# Fitting a nanobody to a charged helical surface

How can a binder grip a surface that mixes opposite charges with only a little hydrophobic area? Each charged group gives up water on binding and needs a suitable partner in return. This is the problem posed by a helical site on a lysozyme inhibitor LprI-like N-terminal domain-containing protein from Paracoccaceae.

Target sequence: MSEEDGGETTLGMSMCNNAEAEYWDKLLNEEYRETMVWAKASDQDDQEYFPGFANRANALRDAQRAWIAFRDAECALDYAVWGAGSMRHIAGTGCIMTLTAERTIQLRQKRGFFE

Starting nanobody: QVQLVESGGGLVQAGDSLRLSCAASGRTSSIAVMAWFRQAPGKEREFVAAITLEGGSTYYADSVRGRFTISKDNAKNTVNLRMNSLKSEDTAIYYCAAVDMYDEDSLGEPDLYHYWGQGTQVTVSS

Modelled complex:
Amino acid sequence: MSEEDGGETTLGMSMCNNAEAEYWDKLLNEEYRETMVWAKASDQDDQEYFPGFANRANALRDAQRAWIAFRDAECALDYAVWGAGSMRHIAGTGCIMTLTAERTIQLRQKRGFFE
Amino acid sequence: QVQLVESGGGLVQAGDSLRLSCAASGRTSSIAVMAWFRQAPGKEREFVAAITLEGGSTYYADSVRGRFTISKDNAKNTVNLRMNSLKSEDTAIYYCAAVDMYDEDSLGEPDLYHYWGQGTQVTVSS
């Protein structure tokens, strides 16, 4: 089958979005690990006198697991909005890039607020 | 939007070796860890081994340490499990799993992993 209308331009934009998403994937992984270190240390600080409040690491794991599922579903929705149109690839990859960058900043802000 | 496909399972004799492969496709650049789990009939899925795709750090269940080796081929987006000195207790369906983000304390927990393959049967006869 031949490429859809705007295939070369659409492919180029999709490749740029994917490359940027890869960059943010690395930063998000780094930030998640650093935020987990902070969460575990903060939980340990609360263990003796406030053990019922030492749940930051578990909450972070649960939140990130839910975020991954949300990202995949939301970006599938952005892709689906275009039906068979060539823009679907740009919308889907752009969604992944944007959500990943935003999540990185959100996690950094959570840790940074307390440091 | 990651698909995982396992291959290499089969029937072998106790003491033999077998190599499983897991091929990842789709949005594979986000994957941070790939792992193997196994499930014997009537039992819960249990951790076998994991490898980080950046850095190549490896982790093993005590029951397979020294006998199984996990390795990666980044060019092909595949992870392999070389299983030596197989025992009847190793009989199970072996599942490939992957996740975008991890912490080292949770690598052995199935709930960490977001993407799963359909499994490949390994049967070790004595």
């Amino acid at each position: 089958m031949s490429e859809e209308d705007g295939g070369e331009t659409t492919l180029g934009m999709s490749m740029c979005n994917n490359a940027e998403a890869e960059y943010w994937d690395k930063l998000l992984n780094e930030e998640y690990r650093e935020t987990m270190v902070w969460a575990k240390a903060s939980d340990q600080d609360d263990q003796e006198y406030f053990p019922g409040f030492a749940n930051r690491a578990n909450a972070l794991r649960d939140a990130q697991r839910a975020w991954i599922a949300f990202r995949d579903a939301e970006c599938a929705l952005d892709y689906a909005v275009w039906g068979a149109g060539s823009m679907r690839h740009i919308a889907g990859t752009g969604c992944i890039m944007t959500l990943t960058a935003e999540r990185t900043i959100q996690l950094r802000q959570k840790r940074g607020f307390f440091e | 939007q990651v698909q995982l496909v396992e291959s290499g399972g089969g029937l072998v004799q106790a003491g033999d070796s077998l190599r499983l492969s897991c091929a990842a496709s789709g949005r594979t650049s986000s994957i941070a860890v790939m792992a193997w789990f196994r499930q014997a009939p009537g039992k819960e899925r249990e951790f076998v081994a994991a490898i980080t795709l950046e850095g190549g750090s490896t982790y093993y269940a005590d029951s397979v340490r020294g006998r199984f080796t996990i390795s990666k081929d980044n060019a092909k987006n595949t992870v392999n499990l070389r299983m030596n000195s197989l025992k009847s207790e190793d009989t199970a369906i072996y599942y490939c799993a992957a996740v975008d983000m991890y912490d080292e304390d949770s690598l052995g927990e199935p709930d960490l992993y977001h993407y799963w393959g359909q499994g490949t049967q390994v049967t070790v006869s004595s």

All structures and binding effects here are computed, not measured. Numbering runs sequentially along each chain, without an antibody numbering scheme. Each candidate is made from, and compared with, the best design so far.

## L112F

Problem: The binder's Leu112, in CDR3, only grazes target Arg65. What is the net effect of L112F on binding?

Solution: A predicted gain, and the substitution is kept. Phe112 rests against target Arg61, and its backbone hydrogen-bonds to target Arg65. The flat ring probably suits arginine's long side chain, though contacts also shift in CDR1.

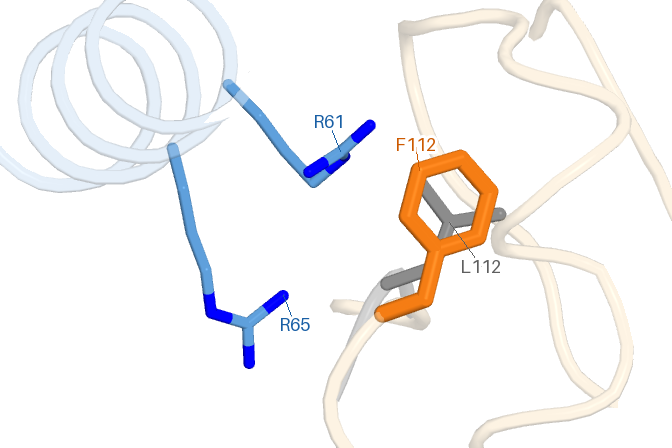
L112F beside target Arg61 and Arg65, with the old side chain gray, the new one orange and target residues blue. Here and below, any dashes link polar atoms that lie close in one sampled model; the description keeps to bonds found in a majority of the models.

## R27I

Problem: The binder's Arg27, in CDR1, forms a salt bridge with target Asp25 and touches Ile96, but lies near the target's positive Arg71. Does R27I weaken the hold?

Solution: Yes, the predicted hold is far weaker, so Arg27 stays. No reliable binding pose emerges. Isoleucine cannot pair with Asp25, which likely outweighs any relief from charge repulsion.

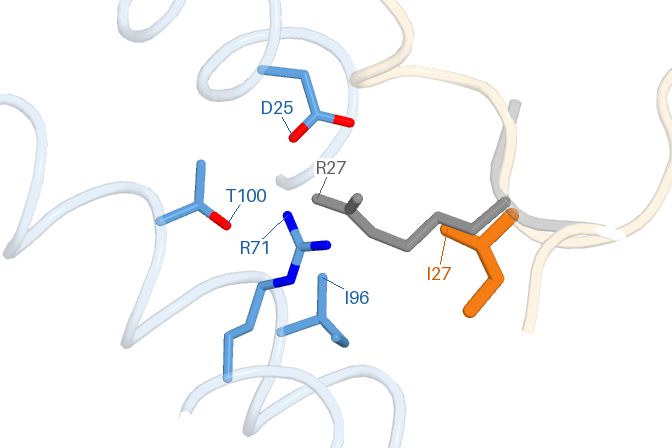
R27I, overlaid on the earlier pose, with target Asp25, Arg71 and Ile96.

## D105W

Problem: The binder's Asp105, in CDR3, makes a salt bridge with target Lys40. Does D105W improve complementarity?

Solution: No, predicted binding worsens greatly, and the candidate is dropped. Its placement on the target is uncertain. Lost charge pairing, tryptophan's bulk or both may be responsible.

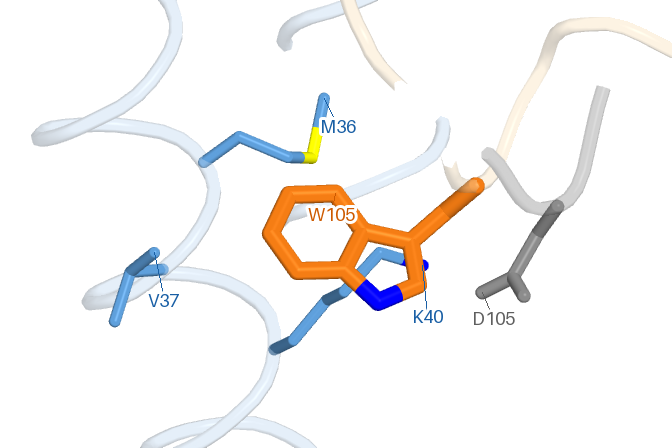
D105W with target Met36, Val37 and Lys40.

## D103T

Problem: The binder's Asp103, also in CDR3, pairs with target Lys40 and Arg61. What does D103T do to binding?

Solution: It sharply impairs predicted binding and is discarded. The model finds no dependable pose. Threonine is similar in size but neutral, suggesting that this positive patch needs a negative charge.

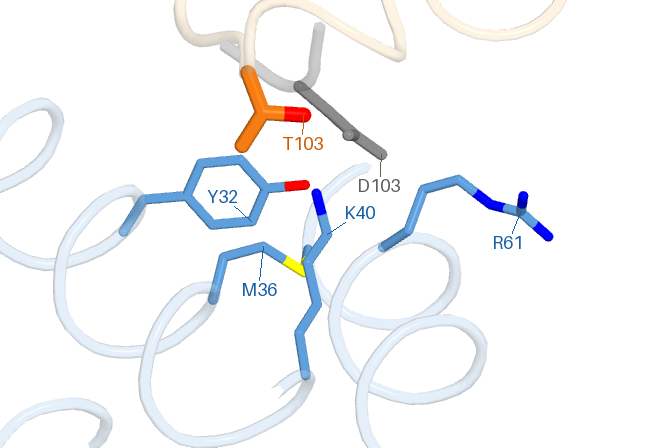
D103T with target Met36, Lys40 and Arg61.

## Y102K+Y113H+Y115F

Problem: In the binder's CDR3, Tyr102 lies against target Arg33, Tyr113 brushes Arg65, and Tyr115 hydrogen-bonds to Arg71 and Asp72. Does binding go down after Y102K+Y113H+Y115F?

Solution: Yes, predicted binding falls steeply, and the tyrosines stay. No trustworthy pose remains. Lys102 could repel target Arg33, and Phe115 lacks the hydrogen-bonding hydroxyl, but no substitution can be blamed individually.

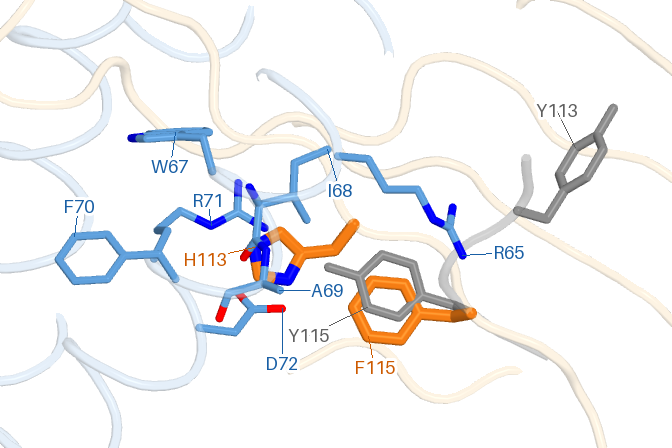
Y115F and Y113H, overlaid on the earlier pose, with target Arg65, Arg71 and Asp72.

## R27Y

Problem: The binder's Arg27 pairs with target Asp25 and touches Ile96. What is the net effect of R27Y?

Solution: A predicted loss, so it is not adopted. Tyr27 hydrogen-bonds to target Asp25 and contacts Ala21 and Ile96. Its neutral hydroxyl probably replaces the salt bridge only in part, which would explain a milder loss than with isoleucine.

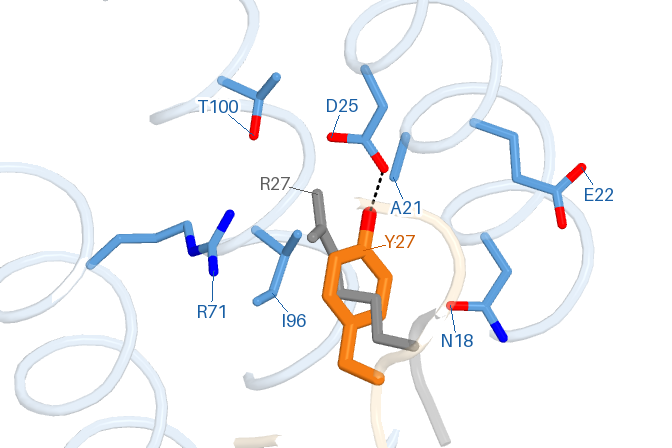
R27Y with target Ala21, Asp25 and Ile96.

## S30K+D100E+S106T

Problem: The binder's Ser30, in CDR1, touches target Asp25 and hydrogen-bonds through its backbone to Asn29. In CDR3, Asp100 contacts target Ile68 and pairs with Arg71, while Ser106 hydrogen-bonds to Arg61. Does S30K+D100E+S106T loosen the hold?

Solution: No, the predicted hold becomes firmer, and all three carry forward. Lys30 adds a backbone hydrogen bond to target Asp25, despite lying near Arg71's like charge. Glu100 preserves aspartate's contacts, and Thr106 trades the hydrogen bond for packing against Arg61. The binder's Gln1 gains a hydrogen bond to target Asp72, while its Tyr115 loses one to Arg71. Closer engagement of Asp25 may help, but the credit cannot be divided.

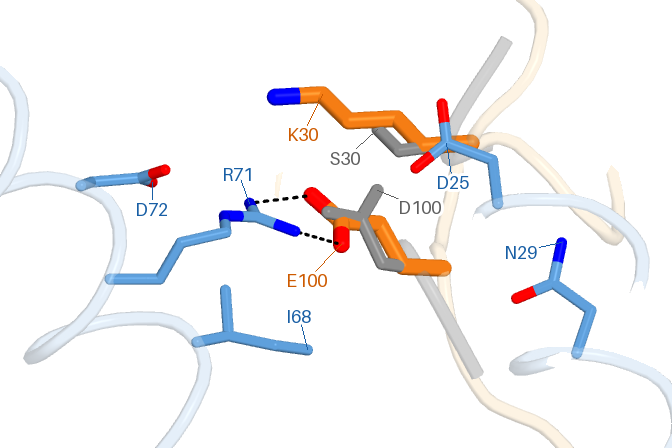
S30K and D100E with target Asp25, Asn29, Ile68 and Arg71.

## K30S+E100V+T106M

Problem: The binder's Lys30 hydrogen-bonds through its backbone to target Asp25 and Asn29, Glu100 pairs with Arg71, and Thr106 leans on Arg61. Does K30S+E100V+T106M improve the fit?

Solution: No, predicted binding is much worse, and the set is rejected. Val100 still touches target Ile68 and Met106 still touches Arg61, but the Arg71 salt bridge disappears, as do the backbone hydrogen bonds from position 30. These polar losses plausibly contribute together.

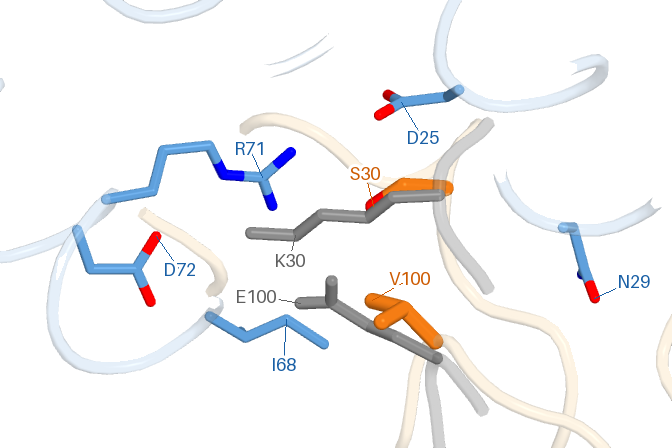
K30S and E100V with target Asp25, Asn29, Ile68 and Arg71.

## E100Y

Problem: The binder's Glu100 lies against target Ile68 and pairs with Arg71. How does E100Y affect binding?

Solution: It severely impairs predicted binding, so Glu100 remains. The candidate has no convincing pose. This lone substitution supports a need for an acid opposite Arg71, although the ring may also crowd the site.

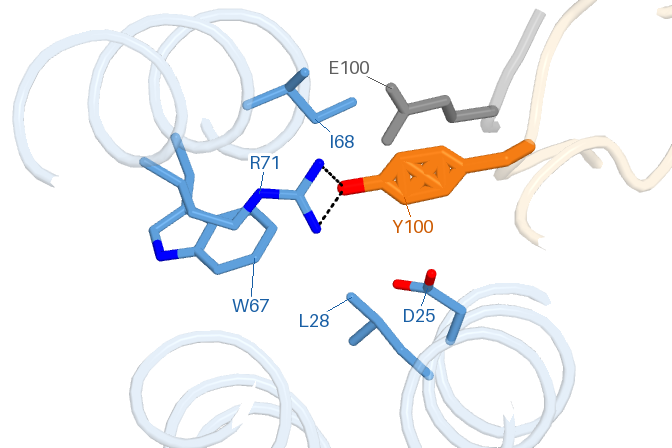
E100Y with target Trp67, Ile68 and Arg71.

## S29G

Problem: The binder's Ser29, in CDR1, touches target Glu22 and hydrogen-bonds to Asp25. Does binding drop with S29G?

Solution: Yes, a large drop is predicted, and serine is retained. Gly29 makes no lasting contact, and neighboring Lys30 loses its backbone hydrogen bonds to target Asp25 and Asn29. Glycine likely both removes an anchor and loosens the loop.

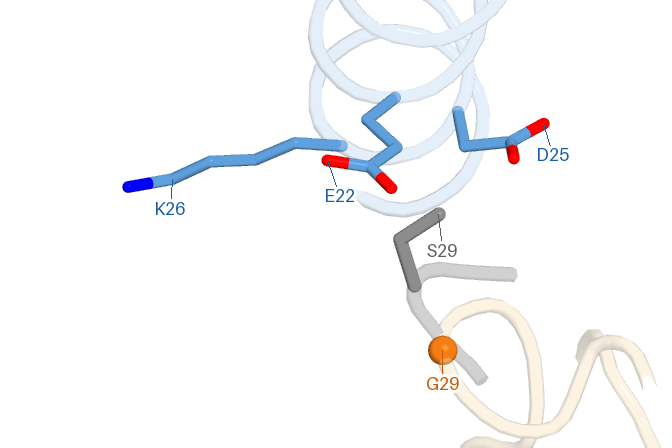
S29G with target Glu22, Asp25 and Lys26.

## T52S

Problem: The binder's Thr52, in CDR2, has no stable contact with the target. What is the net effect of T52S?

Solution: A predicted gain, and it joins the best design so far. Ser52 makes no stable contact either. The binder's Met101 gains packing against target Arg61 and Ile68, while other packing is lost and its Glu54 approaches target Glu30. The contacts do not clearly explain the gain, which may be indirect.

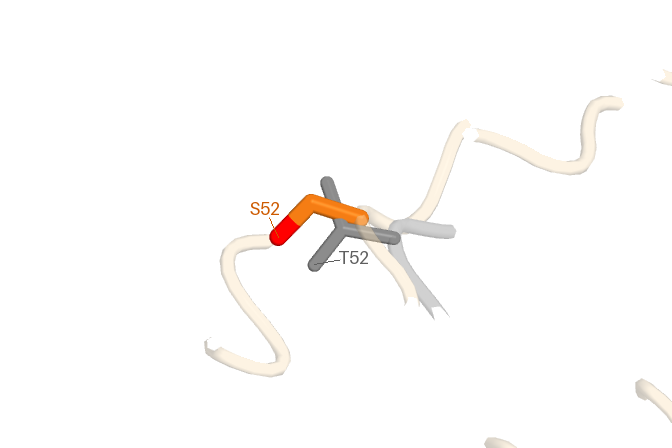
T52S, with no target residue near enough to draw.

## K30S+E54S+E100S

Problem: The binder's Lys30 contacts target Asp25 and Asn29, Glu54 in CDR2 sits near the like-charged Glu30, and Glu100 pairs with Arg71. Does K30S+E54S+E100S reduce the hold?

Solution: Yes, the predicted hold weakens greatly, and none is kept. Ser30 preserves the backbone hydrogen bonds and Ser54 removes the like-charge pairing, but Ser100 only skims target Asn29 and Ile68. The missing Arg71 salt bridge is the likeliest cause, consistent with E100Y, though it is not isolated here.

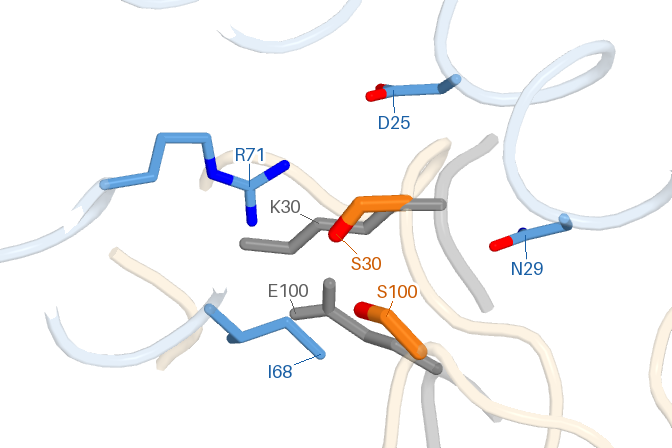
K30S and E100S with target Asp25, Asn29, Ile68 and Arg71.

## F112L

Problem: The binder's Phe112 now contacts the target through a backbone hydrogen bond to Arg65. Does F112L improve complementarity?

Solution: No, predicted binding worsens substantially, so phenylalanine stays. Leu112 touches Arg65 but loses the hydrogen bond. Together with L112F, this suggests that the ring helps position the backbone.

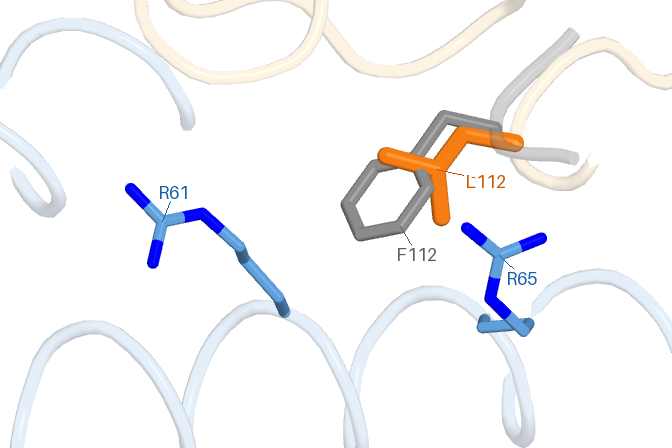
F112L with target Arg61 and Arg65.

## R27L

Problem: The binder's Arg27 still pairs with target Asp25, close to Arg71. What does R27L do to binding?

Solution: It badly impairs predicted binding and is set aside. No pose can be assigned with confidence. Like isoleucine, leucine offers Asp25 no polar partner, the probable shortcoming of both.

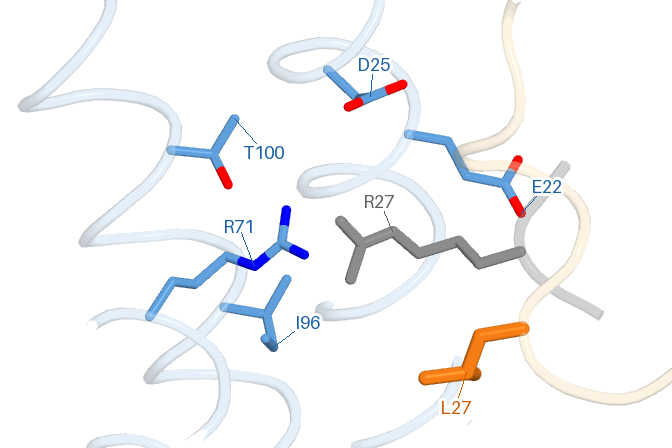
R27L with target Asp25, Arg71 and Ile96.

## R27S

Problem: With the binder's Arg27 paired to target Asp25, does R27S lower binding?

Solution: Yes, predicted binding falls a long way, and arginine is retained. Ser27 makes no persistent contact, and the binder's Ser29 and Lys30 lose their hydrogen bonds to Asp25. Polarity alone seems insufficient: this position apparently needs reach and, ideally, positive charge.

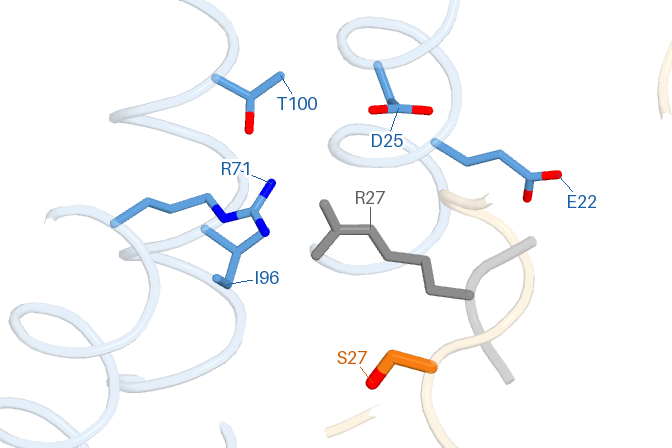
R27S with target Glu22, Asp25 and Arg71.

## What this target wants

The best design overall carries S30K+T52S+D100E+S106T+L112F. It has a confidently modelled interface and is predicted to bind far better than the start.

Final sequence: QVQLVESGGGLVQAGDSLRLSCAASGRTSKIAVMAWFRQAPGKEREFVAAISLEGGSTYYADSVRGRFTISKDNAKNTVNLRMNSLKSEDTAIYYCAAVEMYDEDTLGEPDFYHYWGQGTQVTVSS

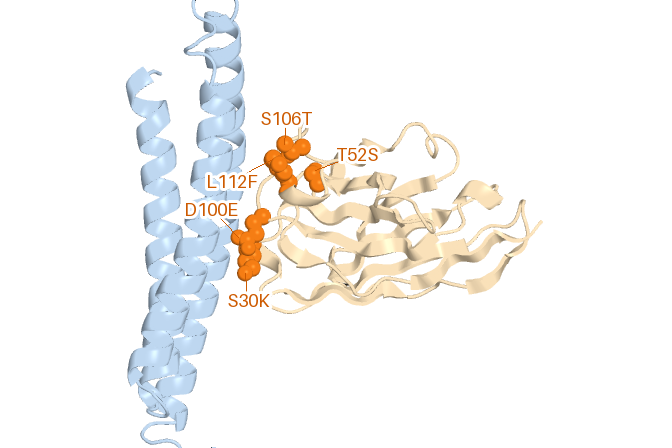
The final complex, with the target pale blue, the binder pale orange and side chains that differ from the start as orange spheres.

The predictions favor matching the target's charges locally. In the binder's CDR1, that means long, positive Arg27 and hydrogen-bonding Ser29 at target Asp25, supported by the backbone of position 30. In CDR3, it means acids: Glu100 opposite target Arg71, Asp103 opposite Lys40 and Arg61, and Asp105 opposite Lys40.

Aromatic Phe112 is favored over leucine near target Arg65, as is serine over threonine at binder position 52. The binder's Met101 supplies packing around target Tyr32 and Ile68, though it is never varied, and Lys30 and Thr106 gain only as part of a group.

The predictions argue against neutral replacements for the salt-bridging residues, glycine at position 29, and the combined replacement of the CDR3 tyrosines. A nearby like charge appears tolerable, and no candidate that gives up a salt bridge to remove one comes out ahead.